Side-chain substitutions in a minibinder against a fructose PTS component

The binder covered a target surface formed by a helical face rich in leucine and serine, part of another helix, and neighbouring loops bearing methionine, histidine and charged side chains. The target was the PTS system fructose-specific EIIABC component from Spirochaetota, and the sequence used may represent one domain of it. The binder was a 64-residue design that met this surface with two helices. All structures, gains, losses and neutral effects described here were computed, not measured.

Target sequence: MNESGTIIGMVRSGGVYYHITGATAEEVFTDAVSRISLPAGVSPDALLTGLMERERLMSTSIGYGVALPHPRVPLVSGTENERIYVCYLDRGVNFDAMDGMPVHVLFLILSSGSESHLGILSGLSYLLQQQPFRDALRSKPDTDELTAIMENHLQGENKQ

Starting binder sequence: MTDREELAAKFRELREIVRRMPGSDESEEEIDLAVMEFLYRLRQKALERARRRAASGLGRPAAQ

Co-folded model of the target and the binder:
């Protein structure tokens, strides 16, 4: 099976980042943007601005201590430049989540357009609504561990 | 259809609804917000169900 254009492939390309700091969403995004490996041609300032503009429209928190930040408009083109960066925060941060939980984990998304964006959101949302997947995130798995966990949870559903 | 496929189909339905709305030529942001609003409502309903179960104490009649 081709991993290009899948959320597993996007996490493999984006990677896992630890010890992201900040007391607010903006501070967290500032730190995360300074650390993640951006595709060529993506301005860190444009990404930070896009993340904040999008977050101000409606929180990207989905509850459960997780947010799915993404820029207001696509900053990449082509599926080969799509990334998901998984960022573990040092402390819970208020993202105005509807369930009142502070955010501890970001799945920061760089998508190339609306069709890909919907696929990414649906896949991540499916995983994150499952308690065993959320429990696995608490051990803060690295890139290889996380992609294996994601594959297992996606394959297990398909075998029903 | 799997639960994964059902969620993906729901998001595509939301996209089509937004695209049919009058004056929505800038539909990608509206689609994003509609999906995030749907996820927000899903979580809200789950929390409300949990609160009702805790408040009722009636998940199963005791030996009364």
């Amino acid at each position: 099976m081709n991993e290009s254009g899948t959320i597993i492939g996007m996490v493999r390309s984006g990677g896992v980042y630890y010890h992201i700091t900040g007391a607010t969403a903006e501070e967290v995004f500032t730190d995360a943007v300074s650390r993640i490996s951006l595709p060529a041609g993506v301005s860190p300032d444009a990404l930070l601005t896009g993340l904040m503009e999008r977050e101000r429209l409606m929180s990207t928190s989905i509850g459960y201590g997780v947010a799915l930040p993404h820029p207001r408009v696509p900053l990449v083109s082509g599926t080969e430049n799509e990334r998901i960066y998984v960022c573990y925060l040092d402390r819970g941060v208020n993202f105005d989540a509807m369930d009142g939980m502070p955010v501890h984990v970001l799945f920061l998304i760089l998508s190339s357009g609306s069709e890909s964006h919907l696929g990414i959101l649906s896949g991540l949302s499916y995983l994150l609504q499952q308690q065993p997947f959320r429990d696995a995130l608490r051990s803060k798995p690295d890139t290889d561990e996380l992609t294996a966990i994601m594959e297992n949870h996606l394959q297990g559903e398909n075998k029903q | 259809m799997t639960d994964r496929e059902e969620l993906a189909a729901k998001f595509r339905e939301l996209r089509e609804i937004v695209r049919r709305m009058p004056g929505s030529d800038e539909s990608e942001e509206e689609i994003d917000l509609a999906v995030m609003e749907f996820l927000y409502r899903l979580r809200q309903k789950a929390l409300e169900r949990a609160r009702r179960r805790a408040a009722s104490g009636l998940g199963r009649p005791a030996a009364q």

Each candidate carried one substitution and was compared with the parent sequence, meaning the best design up to that point.

1. Y40R was scored as a gain in predicted binding. In the binder's second helix, Y40 had rested against M98 in a target loop. Arginine kept that contact, reached target M58 and formed a hydrogen bond to the backbone of target S61. Its long, flexible chain may have fitted these loops better than the tyrosine ring, although the contacts alone did not establish the cause. Y40R was carried forward.

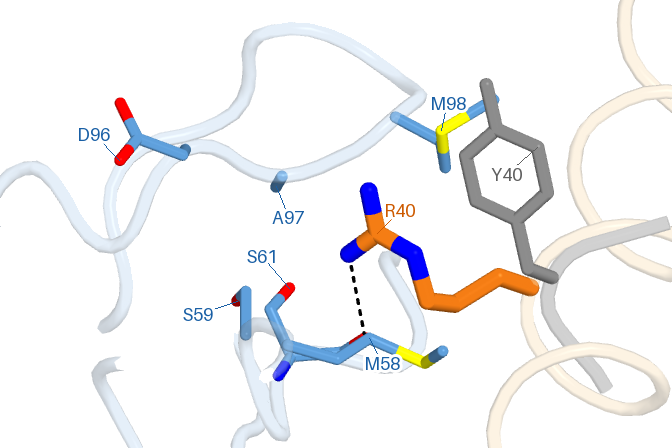
Y40R beside target M58, S61 and M98, with the old side chain in gray, the new one in orange and target residues in blue. In every panel, a dashed line is a polar contact in that particular model; the text counts only contacts that most of the models share.

2. With V18Q, the binder was predicted to grip the target better. V18, in the first helix, had made no consistent contact with the target. Glutamine lay against target E115 and hydrogen-bonded to the backbone of target S114, suggesting that a longer, polar side chain bridged a gap that valine could not. Elsewhere, binder F11 and L14 picked up target S125 and L118, respectively, while binder E29 and V35 lost their packing against target R72 and L118. V18Q joined the parent sequence.

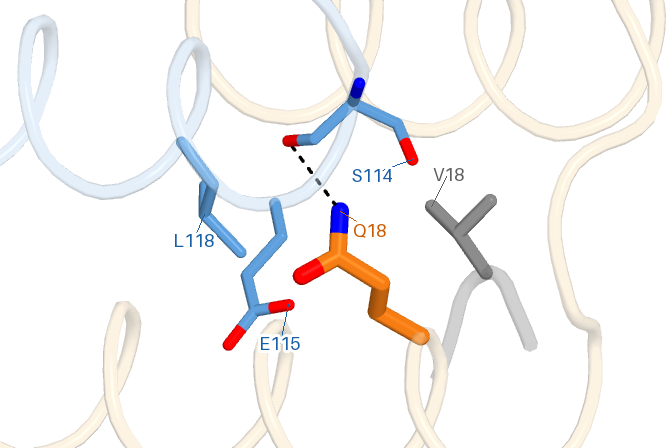
V18Q near target S114, E115 and L118, with the old binder superimposed on the new pose.

3. E28F was modelled next, and it appeared to enhance binding. In the binder's second helix, E28 had touched and hydrogen-bonded to target S114. Phenylalanine settled among target R72, V73, P74, G113 and H117, while its backbone made a hydrogen bond to S114. The ring probably helped by covering a patch between loop and helix that glutamate had left open. Binder D25 also met target V73, and binder E29 regained its packing against target R72. Binder F11 lost target S125, and the Q18 hydrogen bond disappeared. E28F was kept.

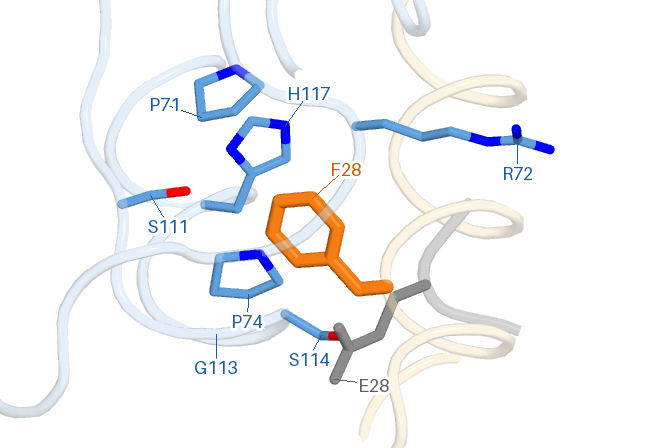
E28F among target R72, P74, G113, S114 and H117.

4. Introducing F28Y produced no shift in predicted binding. Tyrosine retained the contacts of phenylalanine and added hydrogen bonds to target S111 and H117, while binder E37 lost contact with target M58. A hydroxyl gives up bonds to water on entering an interface, which may have cancelled the benefit of its new partners. The ring common to both residues seemed to be the useful feature, and the parent sequence kept F28.

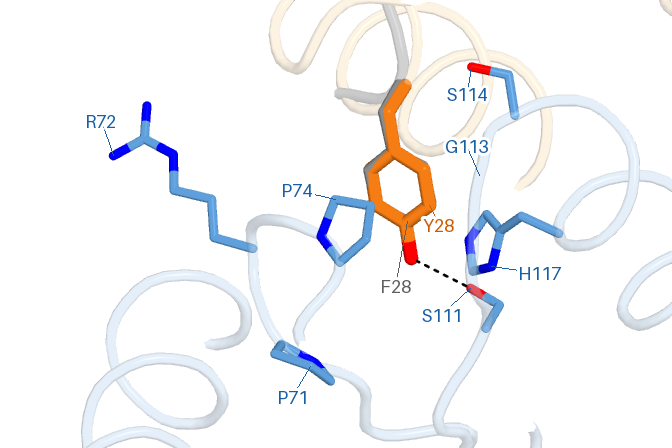
F28Y with target R72, P74, S111, S114 and H117.

5. The R40K variant came out level with the parent sequence in predicted affinity. By this stage, binder R40 lay against target M58 and M98 without a steady hydrogen bond to S61. Lysine touched the same methionines and bonded to the backbone of target S59. Both side chains have a long hydrocarbon stem, which plausibly served equally well against methionine. R40 stayed.

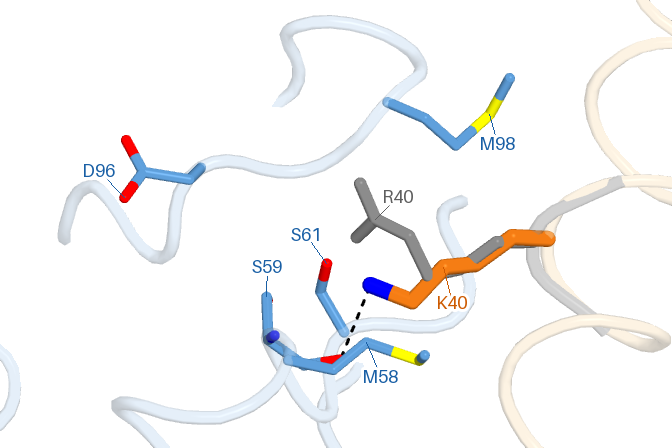
R40K beside target M58, S59 and M98.

6. With R40L in place, the modelled binder appeared to match the parent sequence. Leucine preserved the contacts with target M58 and M98, although binder E37 no longer touched M58. Since leucine has neither a charge nor a side-chain hydrogen-bond donor, the result suggested that binder position 40 needed neither. The substitution was not carried forward.

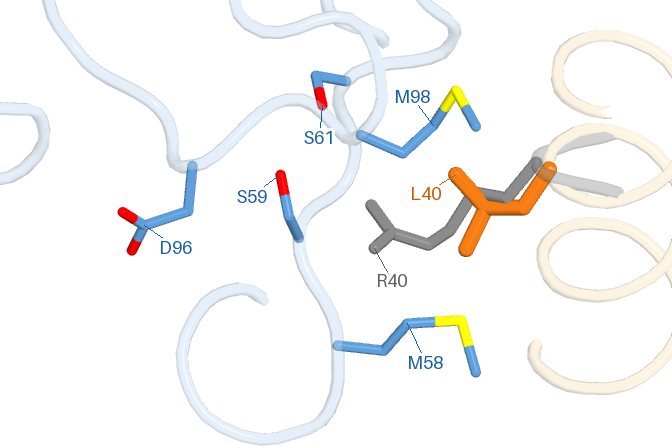
R40L beside target M58, S61 and M98.

7. E29N was scored as neutral for predicted binding. E29, in the binder's second helix, had leaned on target L57 and R72 and formed a salt bridge with the arginine. Asparagine only grazed these residues. The ion pair therefore seemed dispensable, as is often the case where water competes for the charges. The parent sequence retained E29.

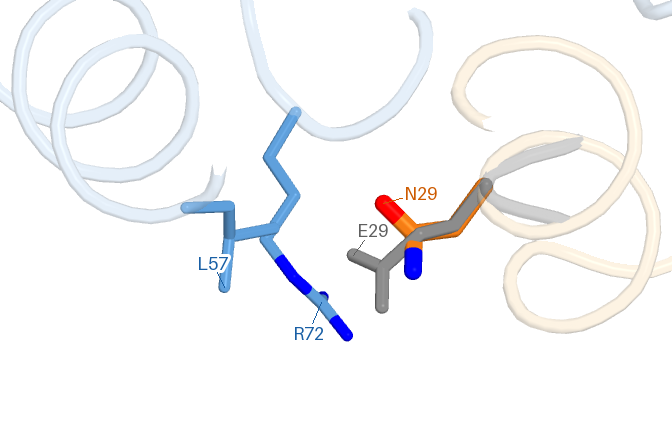
E29N next to target L57 and R72.

8. With R4E, the binder was expected to hold the target about as well as before. R4, near the start of the first helix, had rested on target Y126, and glutamate did the same. Binder E37 lost its contact with target M58. Tolerance of a full charge reversal suggested that charge mattered little beside this tyrosine. R4 was left in place.

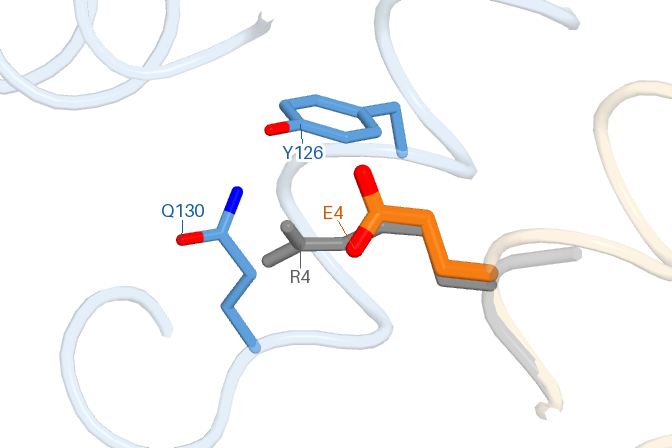
R4E near target Y126 and Q130.

9. When E29D was modelled, it appeared to impair binding. Aspartate kept the packing and salt bridge with target R72 but no longer reached target L57. Nearby, binder F28 exchanged its backbone hydrogen bond to target S114 for one to the backbone of R72, and touched target S111. Binder Q18 and D25 lost target L118 and V73, respectively, while binder F11 gained target S125. Because the similarly short asparagine had been tolerated, length alone was an unlikely explanation. Holding the salt bridge with a shorter side chain may instead have pulled neighbouring residues into a poorer arrangement. E29D was dropped.

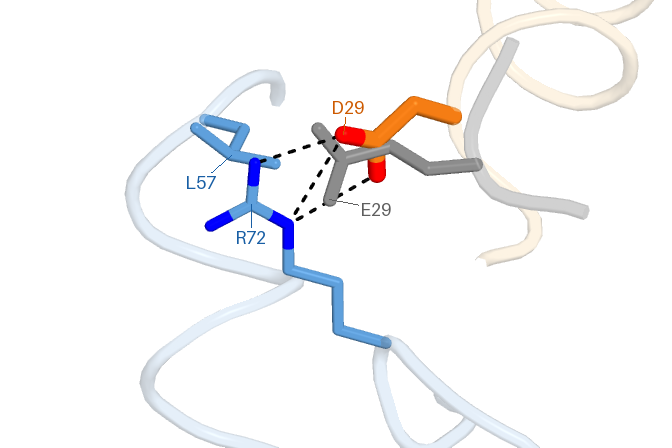
E29D next to target L57 and R72.

10. Introducing F11I left computed binding essentially unchanged. In the binder's first helix, F11 had covered L118, L121 and S122 on the target helix. Isoleucine kept L118 and S122 but fell short of L121. Binder V35 gained target L118 as binder Q18 lost it, and binder R40 formed hydrogen bonds to target S59 and the S61 backbone. A smaller hydrophobic residue seemed adequate on this leucine-rich face, perhaps helped by those adjustments. F11 remained.

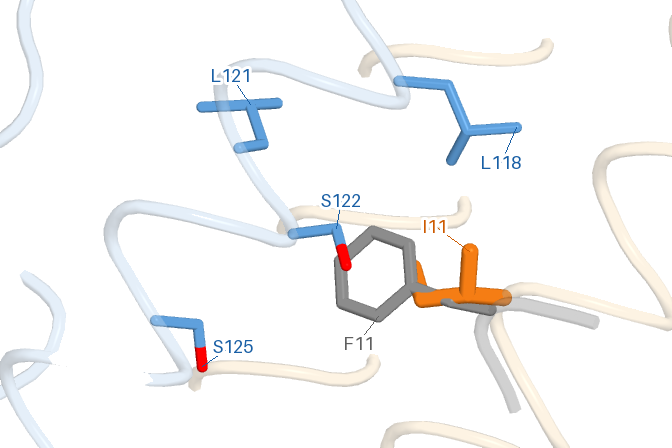
F11I facing target L118, L121, S122 and S125.

11. The V35I variant showed parity in predicted affinity. V35, in the binder's second helix, had touched target L121, and isoleucine extended that contact to target L118. Several binder side chains already surrounded L118, so the added methyl group may have buried little new surface. The parent sequence kept valine.

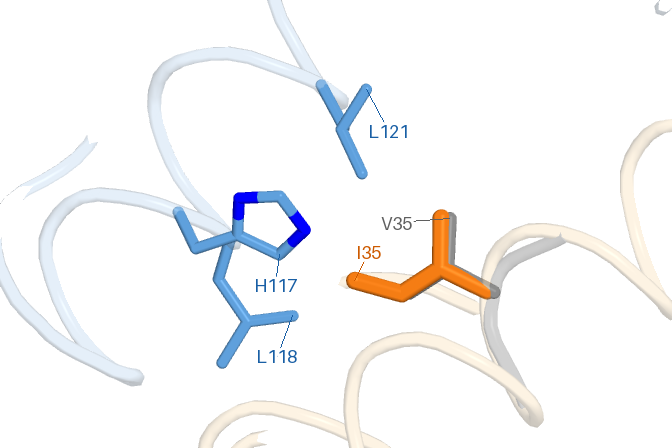
V35I facing target H117, L118 and L121.

12. With R40W in place, the binder was predicted to perform on a par with the parent sequence. Tryptophan kept target M58 and M98 and spread onto S59 and A97, while binder M36 also reached M58. Arginine, lysine, leucine and tryptophan thus fared alike, and all touched both methionines, whereas the original tyrosine had touched only M98. Reaching M58 may have been what mattered, although tyrosine was assessed only in an earlier background. R40 was retained.

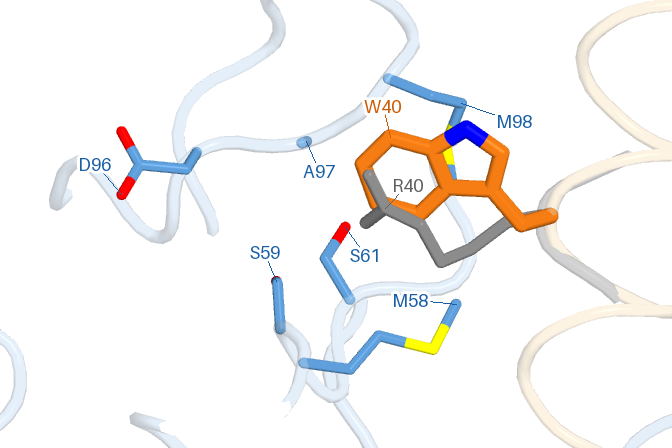
R40W among target M58, S59, A97 and M98.

13. Q44R was scored, and the computed verdict was neutral. Both glutamine and arginine lay against target M98 from this site in the binder's second helix, so the added charge had no evident partner. Binder R40 gained hydrogen bonds to target S61 and the backbone of target D96, but these brought no clear advantage. Q44 stayed.

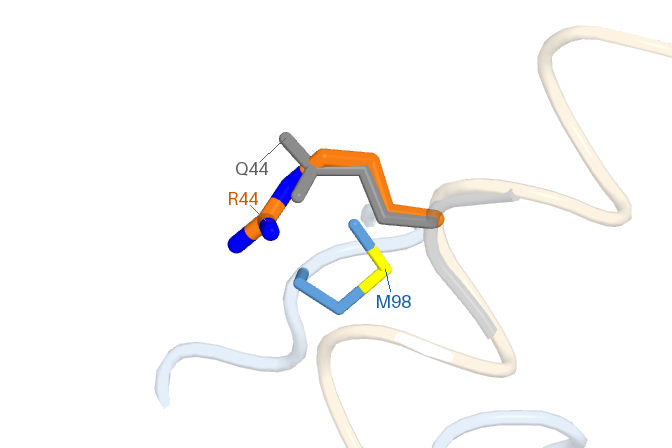
Q44R alongside target M98.

14. With A46M, the predicted grip on the target was about the same. A46, further along the binder's second helix, had only brushed target Y64. Methionine made glancing contact with target Y64 and Q129, and its extra length apparently found nowhere snug to sit. It was not adopted.

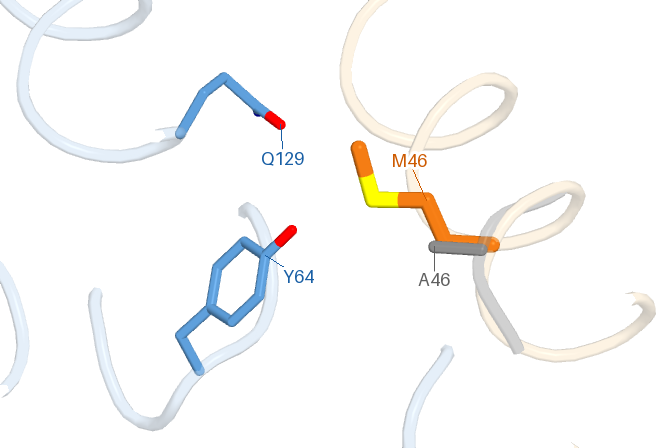
A46M near target Y64 and Q129.

15. L7K was modelled, and it appeared to impair binding severely. In the binder's first helix, L7 had nestled against target S125 and Y126, whereas lysine made no lasting contact. Along the same helix, binder R4 lost target Y126, and binder F11 lost target L118 and L121. New contacts from binder V35, R40 and R43 to target L118, S61 and G63, respectively, did not compensate. The cost of burying a charge where leucine had sat probably loosened this end of the first helix from the target. L7 was kept.

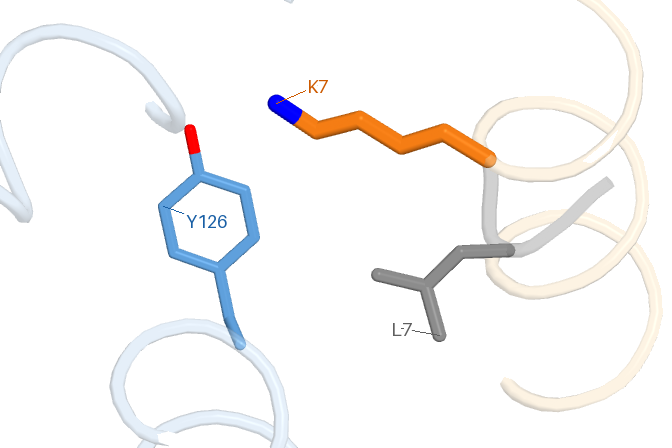
L7K near target Y126, with the old binder superimposed on the new pose.

16. Introducing A46T brought no shift in expected binding. Like alanine, threonine scarcely reached target Y64. Similar results for a small, a long and a branched polar side chain suggested that binder position 46 lay at the margin of the interface. The parent sequence was unchanged.

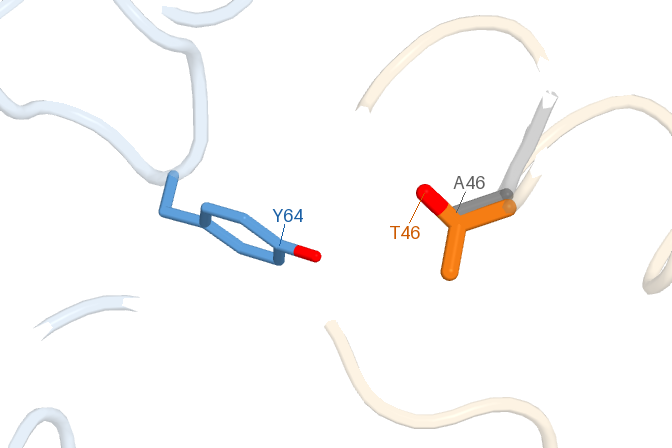
A46T near target Y64.

The best design overall was candidate 3, carrying V18Q+E28F+Y40R. Its predicted binding was far better than that of the starting design, and its interface was modelled with confidence.

Final binder sequence: MTDREELAAKFRELREIQRRMPGSDESFEEIDLAVMEFLRRLRQKALERARRRAASGLGRPAAQ

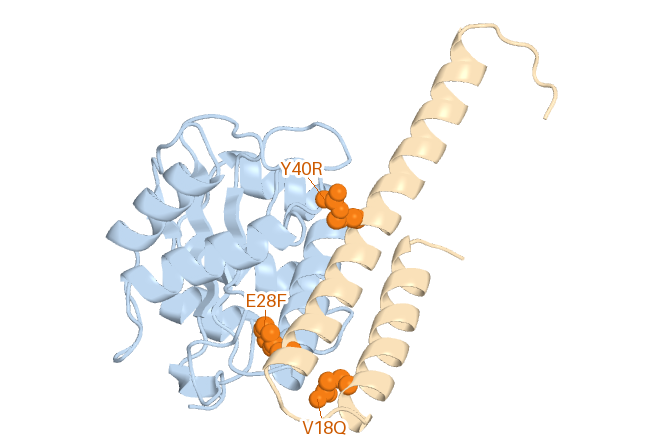
The whole final complex, with the target in pale blue, the binder in pale orange and the side chains of V18Q+E28F+Y40R as orange spheres.

Against the target's helical face, the predictions favored leucine at binder position 7, beside target S125 and Y126, and a hydrophobic residue at position 11, either phenylalanine or isoleucine. At binder position 18, they preferred glutamine, long enough to reach target S114 and E115. On the loop side, they favored an aromatic ring at binder position 28, between target R72, P74 and H117, and a side chain at position 40 able to touch both target M58 and M98, whether charged or not.

The final model also held salt bridges from binder D32 to target R54 and from binder R43 to target D99, with binder I31, L33, M36 and L39 supplying hydrophobic contact. These positions were never varied, so their importance remained untested. Binder positions 4, 35, 44 and 46 tolerated the substitutions tried, and extra hydrogen bonds or bulk did not reliably help. The predictions argued against aspartate at binder position 29, where glutamate or asparagine served, and most strongly against lysine in place of the leucine at position 7.